# Shaping a nanobody against a cyanobacterial calcium-binding protein

The surface that this nanobody covers is a patch of β-strands and adjoining loops on a calcium-binding protein from Cyanobacteriota, where hydrophobic side chains lie among polar and charged ones. All structures and outcomes described here are computed by a model, and none comes from an experiment.

Target sequence: MLDGSTGSDTLRGGKGNDTIIGGDGDDFLFGEGGDDSSIGGNGVDRFLLSTNSGIDTILDFEVDKDLLVLGSGLTFSQVAIVQDSGATLIRIAQTGEILANLGGVSANSIGSANFGSTLL

Starting nanobody: QVQLQESGGGSVQAGGSLRLSCVASGSTISGFLMDWYRQAPGKQRELVAGIARSSVIFYGDFVKGRFTISRDNAKNTVYLQMDSLKPEDTAVYYCAAWSFPGGRVTGAYWGHGTQVTVSS

The predicted pose of the binder on its target:
């Protein structure tokens, strides 16, 4: 488990199935390898989605604040946004790879505005 | 906990049709995101079609209206109707089931595949 507590943090899960908690502040969450669970917490949080990095379950994605960041050279046009029961899946349209599962989020609320840039 | 068996593959001339079936045992398919994938020799596996637990349907761009995914929960079966087949549709077609227990993706269960060969 990684926990940023307060302040704007950069959190990296590394390999394995991790739990990552941003806490307060504007956080940058890198699930990396494995199937990770992420909680952004308060603030404007950014969740990096990358190919071959497992599936990130984002439990509290805030549609009006948080951003998904596409790594691995992916563009928004290459992802599919799919309603699956009470959650939204972000998957690569061509390969079907599931990058993220946004719990409690309607697919209709996600569009290009919900994707941000990779920042250093 | 779910076993998948594809059938319905075979040889057909270009312009022809095939219907693939994926029969599940061990669990009901209504609890899964059900996908069809295909893989030709030397190529990356690609998503053909999927049907979410919400019954939302999606298709790979190459399908262009030629294929139709459906499911019959009473028969615990997912179908892929393939019309207007082209030689480039030649591949092994796989059925896959994705589960989301507790909102977390636990990977996919895969069938053994069925060969589709389309001759010009």
């Amino acid at each position: 488990m990684l926990d940023g507590s307060t302040g704007s943090d950069t959190l990296r899960g590394g390999k394995g199935n991790d739990t990552i908690i941003g806490g307060d502040g504007d956080d940058f969450l890198f699930g990396e390898g494995g199937d990770d669970s992420s909680i952004g917490g308060n603030g404007v949080d950014r969740f990096l989605l990358s190919t071959n990095s497992g599936i990130d379950t984002i439990l509290d994605f805030e549609v009006d604040k948080d951003l998904l960041v596409l790594g691995s050279g992916l563009t928004f046009s290459q992802v599919a946004i799919v309603q699956d029961s009470g959650a939204t899946l972000i998957r690569i349209a061509q390969t079907g790879e599931i990058l993220a599962n946004l719990g409690g989020v309607s697919a209709n609320s996600i569009g290009s505005a919900n994707f941000g840039s990779t920042l250093l | 906990q779910v076993q998948l068996q594809e059938s319905g593959g075979g040889s057909v001339q270009a312009g022809g049709s095939l219907r693939l079936s994926c029969v599940a045992s061990g669990s009901t398919i209504s609890g899964f995101l059900m996908d069809w994938y295909r893989q030709a020799p030397g190529k990356q596996r690609e998503l053909v079609a999927g049907i979410a637990r919400s019954s939302v349907i999606f298709y790979g761009d190459f399908v262009k209206g030629r294929f139709t995914i459906s499911r019959d929960n009473a028969k615990n079966t997912v179908y892929l109707q393939m019309d207007s087949l082209k030689p480039e549709d030649t591949a092994v077609y796989y059925c896959a089931a994705w589960s989301f227990p507790g909102g977390r993706v636990t990977g996919a269960y895969w069938g053994h595949g069925t060969q589709v060969t389309v001759s010009s």

Residues are numbered sequentially along each chain, not by an antibody scheme, and every mutation is in the binder.

In the starting design, the binder's Asp35 (CDR1) forms a salt bridge with target Arg91, to which framework Tyr37 also hydrogen bonds. Framework Leu47 makes a backbone-to-backbone hydrogen bond with target Gln94. CDR2 lies along target Val82, Gln83 and Asp84, while CDR3 covers target Ile55, Leu89, Ile98 and Asn101. Each candidate is built from the best design so far and compared with it.

## 1. Ser54 to Leu

Changing Ser54 in CDR2 to Leu is predicted to weaken binding. The serine hydrogen bonds to the backbone of target Gln83 and rests against Asp84. With leucine the model finds no reliable pose, perhaps because a larger side chain without a hydroxyl suits this polar spot poorly. The starting design stays.

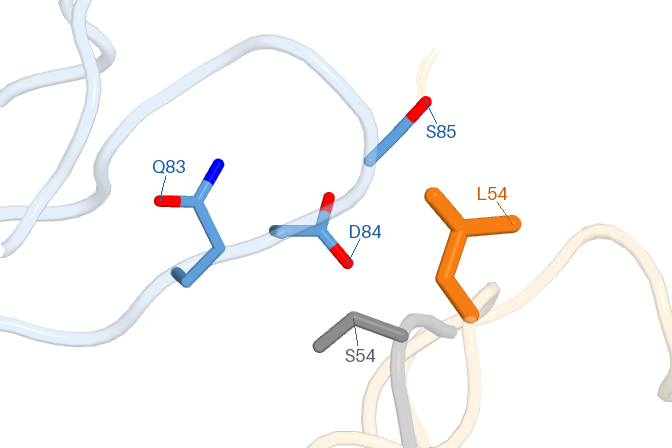
Ser54 to Leu beside target Gln83, Asp84 and Ser85, with the old side chain gray, the new one orange and the target's residues blue. Dashes in these pictures mark polar contacts in a single prediction; some don't hold up in repeat predictions, and the text doesn't count them.

## 2. Ala52 to Ser and Val105 to Pro

Together, Ala52 to Ser in CDR2 and Val105 to Pro in CDR3 give a large predicted gain. Ser52 keeps alanine's contact with target Asp84 and adds a hydrogen bond to the Gln83 backbone. Pro105 touches target Ile55 and Asn101, as valine does, and also reaches Ile98.

Elsewhere, binder Ser54 gains a hydrogen bond to the target's Ser85 backbone, binder Val56 meets target Gln83, and binder Arg104 trades target Asp36 for Thr57. Either mutation could be responsible for the improvement, and both are carried forward.

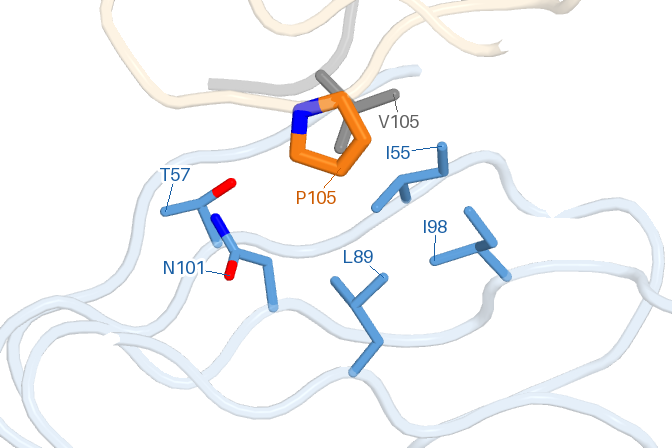
Val105 to Pro among target Ile55, Thr57, Leu89, Ile98 and Asn101.

## 3. Phe58 to Leu

With Leu in place of Phe58 in CDR2, the candidate is a better predicted binder. The phenylalanine, which lies on target Val82 and Arg91 in the starting design, has no consistent contact in the best design so far. Leucine settles against target Ala80, while binder Ser54 gains contact with target Gln83 and binder Val56 with Val82, although Pro105 loses target Asn101. The smaller hydrophobic side chain may let CDR2 sit closer to the strand. Leu58 is kept.

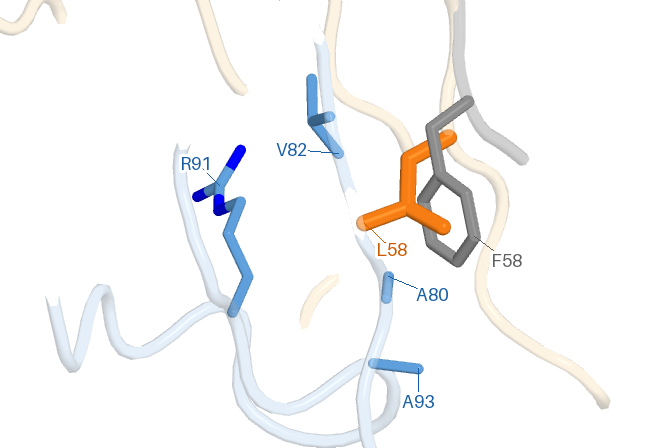
Phe58 to Leu near target Ala80, Val82, Arg91 and Ala93.

## 4. Ser52 to Asn

The candidate carrying Ser52 to Asn is predicted to bind worse. Asparagine preserves both the hydrogen bond to the target's Gln83 backbone and the contact with Asp84. Binder Ser54 slips off target Gln83, and Pro105 regains target Asn101. These shifts do not clearly explain the result, though the larger amide may crowd the loop. Ser52 stays.

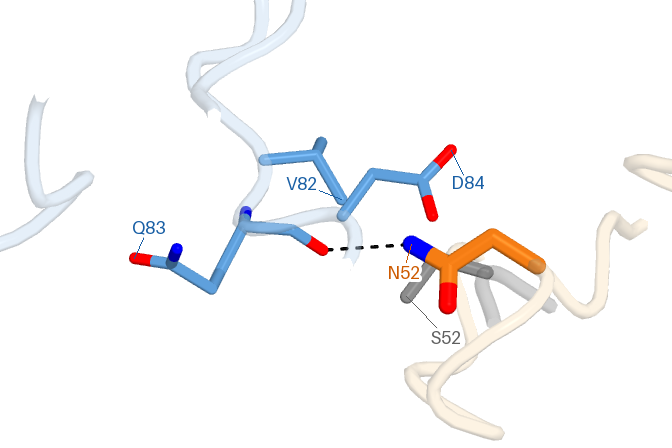
Ser52 to Asn beside target Val82, Gln83 and Asp84.

## 5. Leu33 to Trp and Ser54 to Phe

Pairing Leu33 to Trp in CDR1 with Ser54 to Phe produces a large predicted loss. Leu33 only grazes target Asp84, Leu89 and Arg91, while Ser54 touches Gln83 and hydrogen bonds to the Ser85 backbone. The two aromatic residues leave the complex without a dependable pose. Losing the hydroxyl at 54 echoes candidate 1, but the tryptophan may also contribute. Neither is kept.

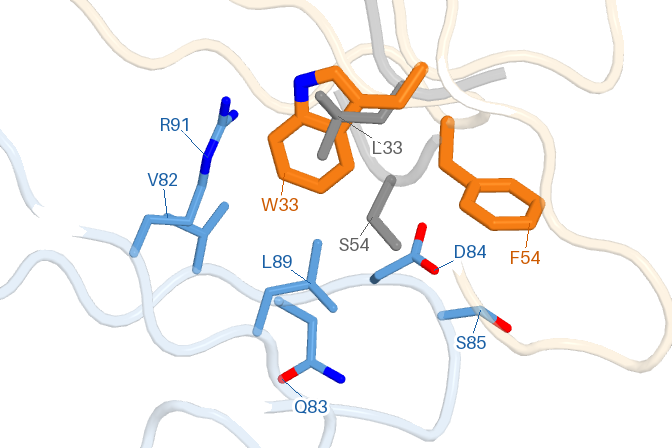
Leu33 to Trp and Ser54 to Phe, with target Val82, Gln83, Asp84, Ser85, Leu89 and Arg91.

## 6. Ser52 to Phe

Mutating Ser52 to Phe is predicted to weaken binding greatly. Serine lies against target Asp84 and bonds to the Gln83 backbone, whereas the mutant cannot be placed with confidence. A phenyl ring cannot supply that bond and is probably too large for the space. The mutation is discarded.

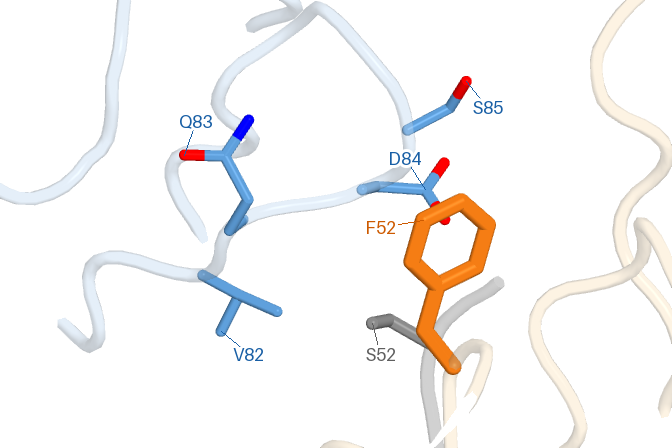
Ser52 to Phe, with the variant laid onto the earlier design's pose beside target Val82, Gln83, Asp84 and Ser85.

## 7. Ile57 to Leu

Exchanging Ile57 in CDR2 for Leu leaves predicted binding about the same. Neither side chain makes lasting contact with the target, so a swap between these similar residues probably has little to act on. The binder retains Ile57.

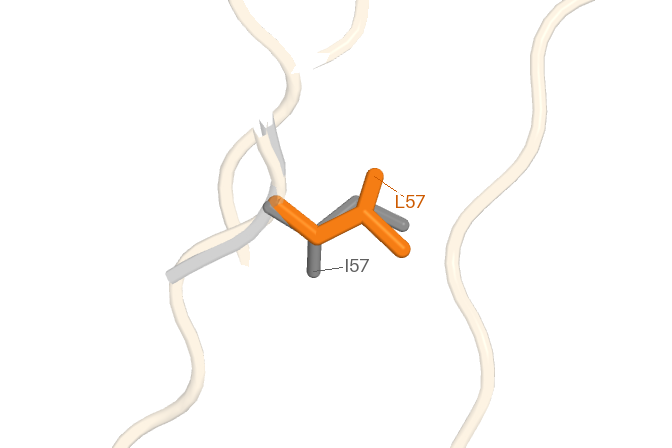
Ile57 to Leu, with no target residue close enough to be drawn.

## 8. Arg104 to Asn

Arg104 to Asn, in CDR3, makes a poorer predicted binder. In this comparison the arginine only brushes target Thr57, and asparagine has no stable contact at all. Losing touch with that strand may matter, but so light a contact is an incomplete explanation. Arg104 remains.

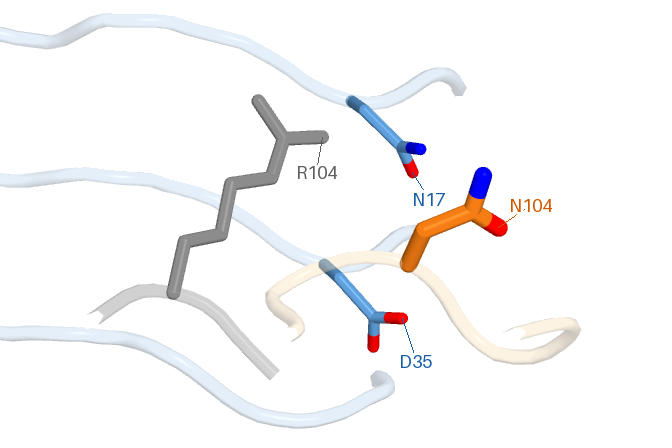
Arg104 to Asn, with the old binder laid onto the new pose near target Asn17 and Asp35.

## 9. Pro105 to His

Replacing Pro105 with His brings a predicted loss. Histidine keeps proline's contact with target Ile55 and adds one with target Asp35, while binder Arg53 picks up target Ser85. The added contacts do not account for the outcome. Proline's compact, nonpolar ring may suit the isoleucine better, or may help hold CDR3 in shape. Pro105 stays.

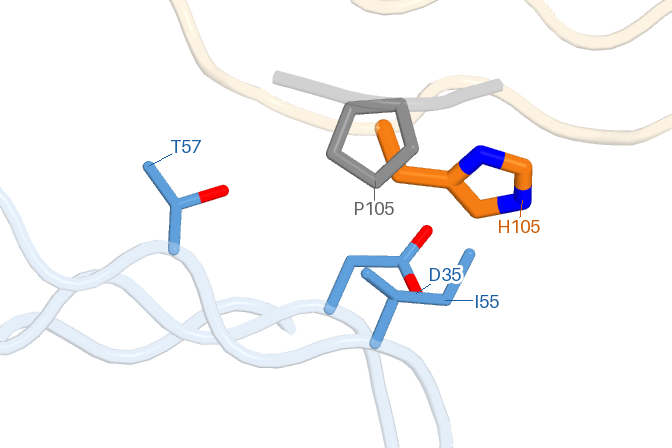
Pro105 to His beside target Asp35, Ile55 and Thr57.

## 10. Arg53 to Lys and Pro105 to Met

A candidate combining Arg53 to Lys in CDR2 with Pro105 to Met is predicted to bind far worse. Arg53 engages target Asp84 through a salt bridge, a backbone hydrogen bond and close packing, and Pro105 rests on target Ile55. After the two mutations, no convincing pose emerges. Lysine keeps the charge but lacks arginine's flat guanidinium group, and methionine is much more flexible than proline. Their effects cannot be separated, and both are dropped.

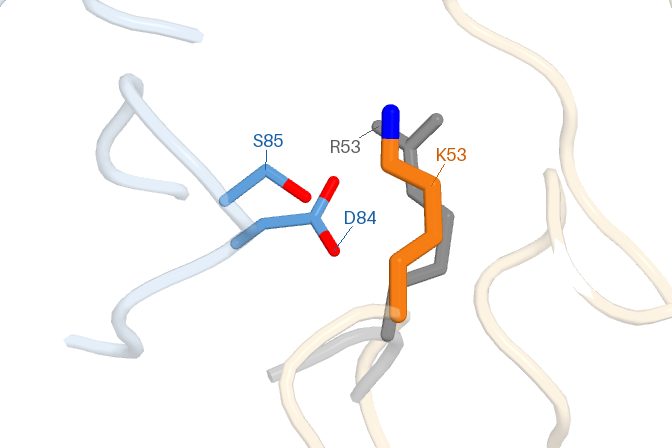
Arg53 to Lys near target Asp84 and Ser85.

## 11. Arg53 to Gln

On its own, Arg53 to Gln causes a large predicted loss. Glutamine can form hydrogen bonds, but being neutral it cannot replace the salt bridge to target Asp84, and the model no longer settles on a pose. This suggests that the arginine helps anchor CDR2, and it is retained.

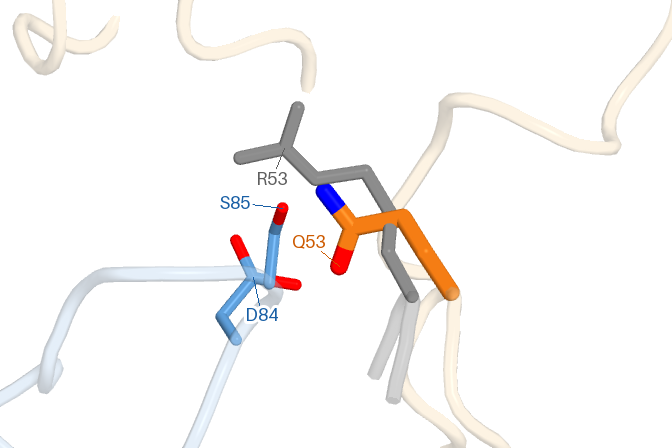
Arg53 to Gln, with the variant laid onto the earlier design's pose by target Asp84 and Ser85.

## 12. Arg53 to Gly

Arg53 to Gly yields a much poorer predicted binder. Glycine removes the side chain that pairs with target Asp84 and may also loosen the loop, and the binder's placement is again uncertain. Since a polar replacement and a minimal one fare alike, the likeliest cause is the missing arginine itself. Arg53 stays.

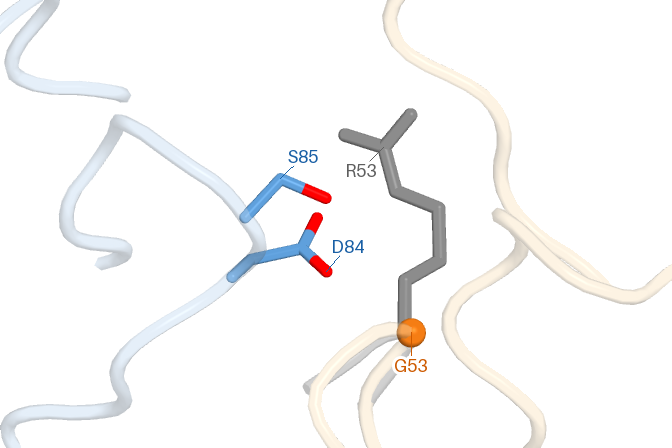
Arg53 to Gly next to target Asp84 and Ser85.

## 13. Leu58 to Ile and Pro105 to Asp

Introducing Leu58 to Ile together with Pro105 to Asp is predicted to weaken binding. Position 58 shifts from target Ala80 to Arg91, and position 105 leaves target Ile55 and only skims Asn17. Binder Thr106 gains a hydrogen bond to target Asp35, but binder Gly103 loses its backbone bond to target Asn101. A carboxylate is a plausible misfit beside Ile55, although the change at 58 could matter as well. Neither is carried forward.

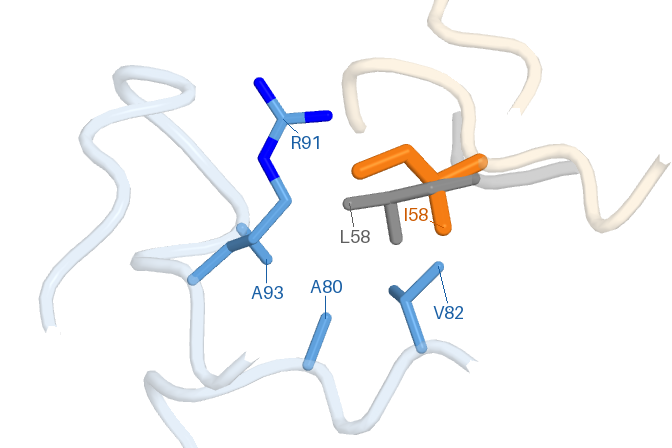
Leu58 to Ile near target Ala80, Val82, Arg91 and Ala93.

## 14. Leu33 to Glu and Arg104 to Tyr

With Leu33 to Glu and Arg104 to Tyr, the nanobody is predicted to bind much worse. The original residues make only glancing contacts, Leu33 with target Asp84, Leu89 and Arg91, and Arg104 with target Thr57. The double mutant has no trustworthy pose. Glutamate might be repelled by Asp84 despite the nearby Arg91, or tyrosine might fit badly, but neither idea is tested alone. Both mutations are set aside.

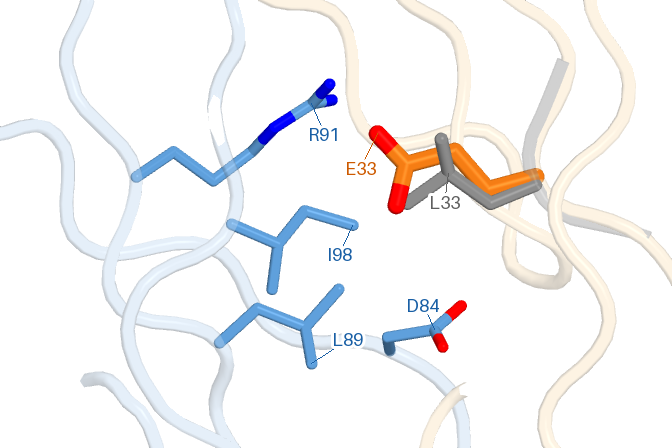
Leu33 to Glu, with the variant laid onto the earlier design's pose among target Asp84, Leu89, Arg91 and Ile98.

## 15. Val56 to Ser and Thr106 to Ser

Val56 to Ser in CDR2 and Thr106 to Ser in CDR3 are jointly predicted to strengthen binding. Valine lies against target Val82 and Gln83; serine gives up the first, keeps the second and adds a hydrogen bond to the Gln83 backbone. Position 106 has no persistent contact before or after.

Binder Leu58 now reaches target Val82, Phe100 reaches target Asp84 and Pro105 reaches target Ile98, while Ser54 loses its packing against Gln83. The new hydrogen bond is an appealing explanation, but an indirect effect of Ser106 cannot be excluded. Both mutations join the best design so far.

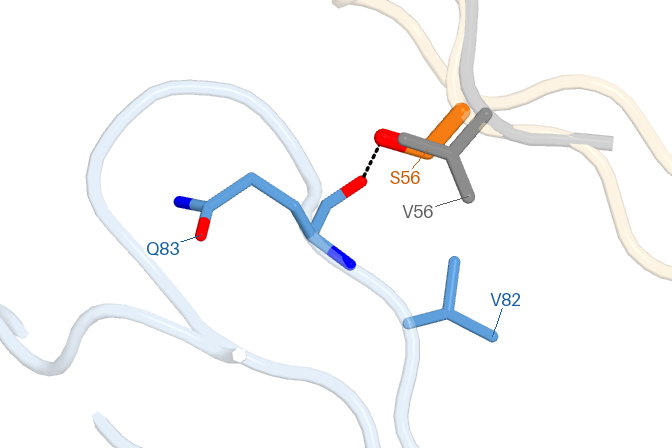
Val56 to Ser beside target Val82 and Gln83.

## 16. Arg104 to Ser

Shortening Arg104 to Ser makes little difference to predicted binding. Here the arginine hydrogen bonds to target Ser37 and lies against Thr57, whereas serine hydrogen bonds to Thr57 directly. Positive charge therefore seems dispensable. Staying in touch with Thr57 may be what distinguishes both residues from the asparagine of candidate 8. With no clear gain, Arg104 is kept.

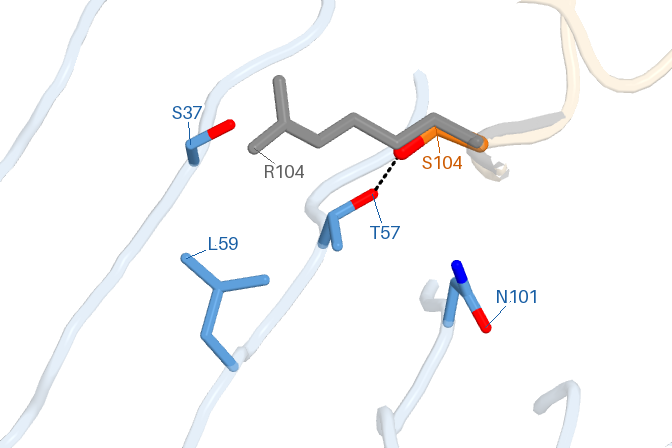
Arg104 to Ser near target Ser37, Thr57, Leu59 and Asn101.

## 17. Trp98 to Thr

Trp98 to Thr, in CDR3, is predicted to bind about equally well. The tryptophan covers target Ile55 and Ile98, while threonine scarcely reaches Ile98, and binder Pro105 loses that residue too. The contacts do not explain why so much packing can go without a predicted cost. The binder keeps Trp98.

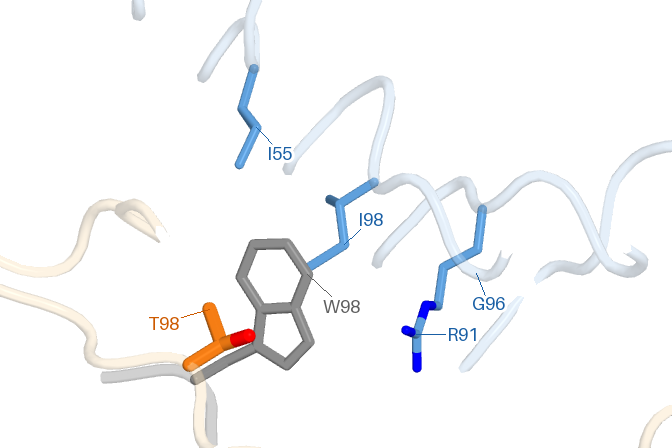
Trp98 to Thr among target Ile55, Arg91, Gly96 and Ile98.

## 18. Ser52 to Gly

Trimming Ser52 to Gly is predicted to weaken binding. The hydrogen bond to the target's Gln83 backbone disappears, and only a faint contact with Asp84 remains. Binder Ser56 also loses its packing on target Gln83, and Phe100 its contact with target Asp84. Taken with the Asn and Phe results, this suggests that the position needs a side chain that is small yet able to hydrogen bond. Ser52 stays.

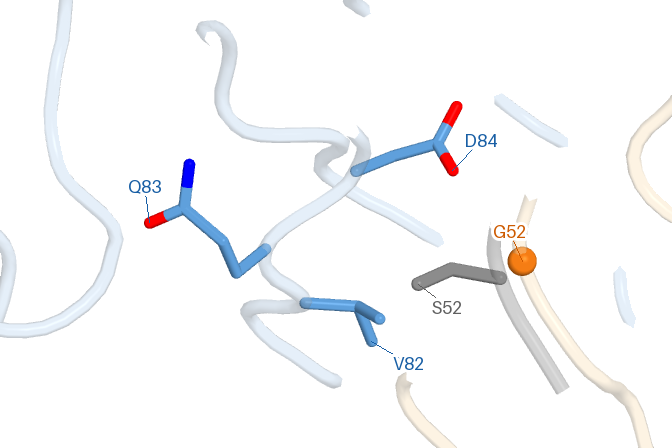
Ser52 to Gly beside target Val82, Gln83 and Asp84.

## The resulting design

The best design overall is candidate 15, which carries Ala52 to Ser, Val56 to Ser, Phe58 to Leu, Val105 to Pro and Thr106 to Ser. It is predicted to bind far better than the starting nanobody, and its interface is modelled with moderate confidence.

Final nanobody: QVQLQESGGGSVQAGGSLRLSCVASGSTISGFLMDWYRQAPGKQRELVAGISRSSSILYGDFVKGRFTISRDNAKNTVYLQMDSLKPEDTAVYYCAAWSFPGGRPSGAYWGHGTQVTVSS

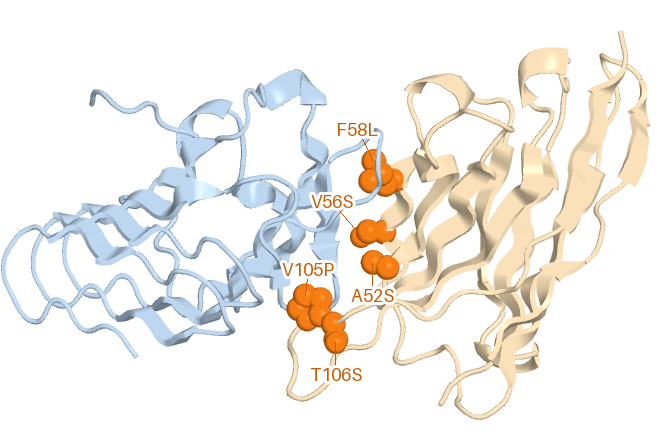
The whole final complex, with the target pale blue, the binder pale orange and the side chains that differ from the start as orange spheres.

## What this target wants from a binder

The predictions favor a CDR2 fitted closely to the target's stretch from Ala80 to Ser85. Binder position 53 calls for arginine opposite target Asp84. Around it, serines at 52, 54 and 56 all hydrogen bond to the Gln83 backbone, with Ser54 also reaching the Ser85 backbone. The evidence is strongest at 52, while Ser56 is tested only with a partner mutation. At 58, leucine is preferred to phenylalanine over target Ala80 and Val82.

In CDR3, the predictions favor proline over histidine at 105, against target Ile55, Ile98 and Asn101. Position 104 accepts arginine or serine near target Thr57, and binder position 98 tolerates threonine as well as tryptophan. The final interface also rests on binder Asp35 and Tyr37 at target Arg91, Leu47 at target Gln94 and Gly96, and Phe100 at target Asp84 and Leu89, although none of these is varied.

The predictions argue against replacing Arg53, enlarging or removing the side chain at 52, and placing a bulky hydrophobic residue at 54 or asparagine at 104. Trp or Glu at 33, Ile at 58, Tyr at 104 and Met or Asp at 105 appear only in poorer predicted binders with two mutations, so they warrant caution without being individually ruled out.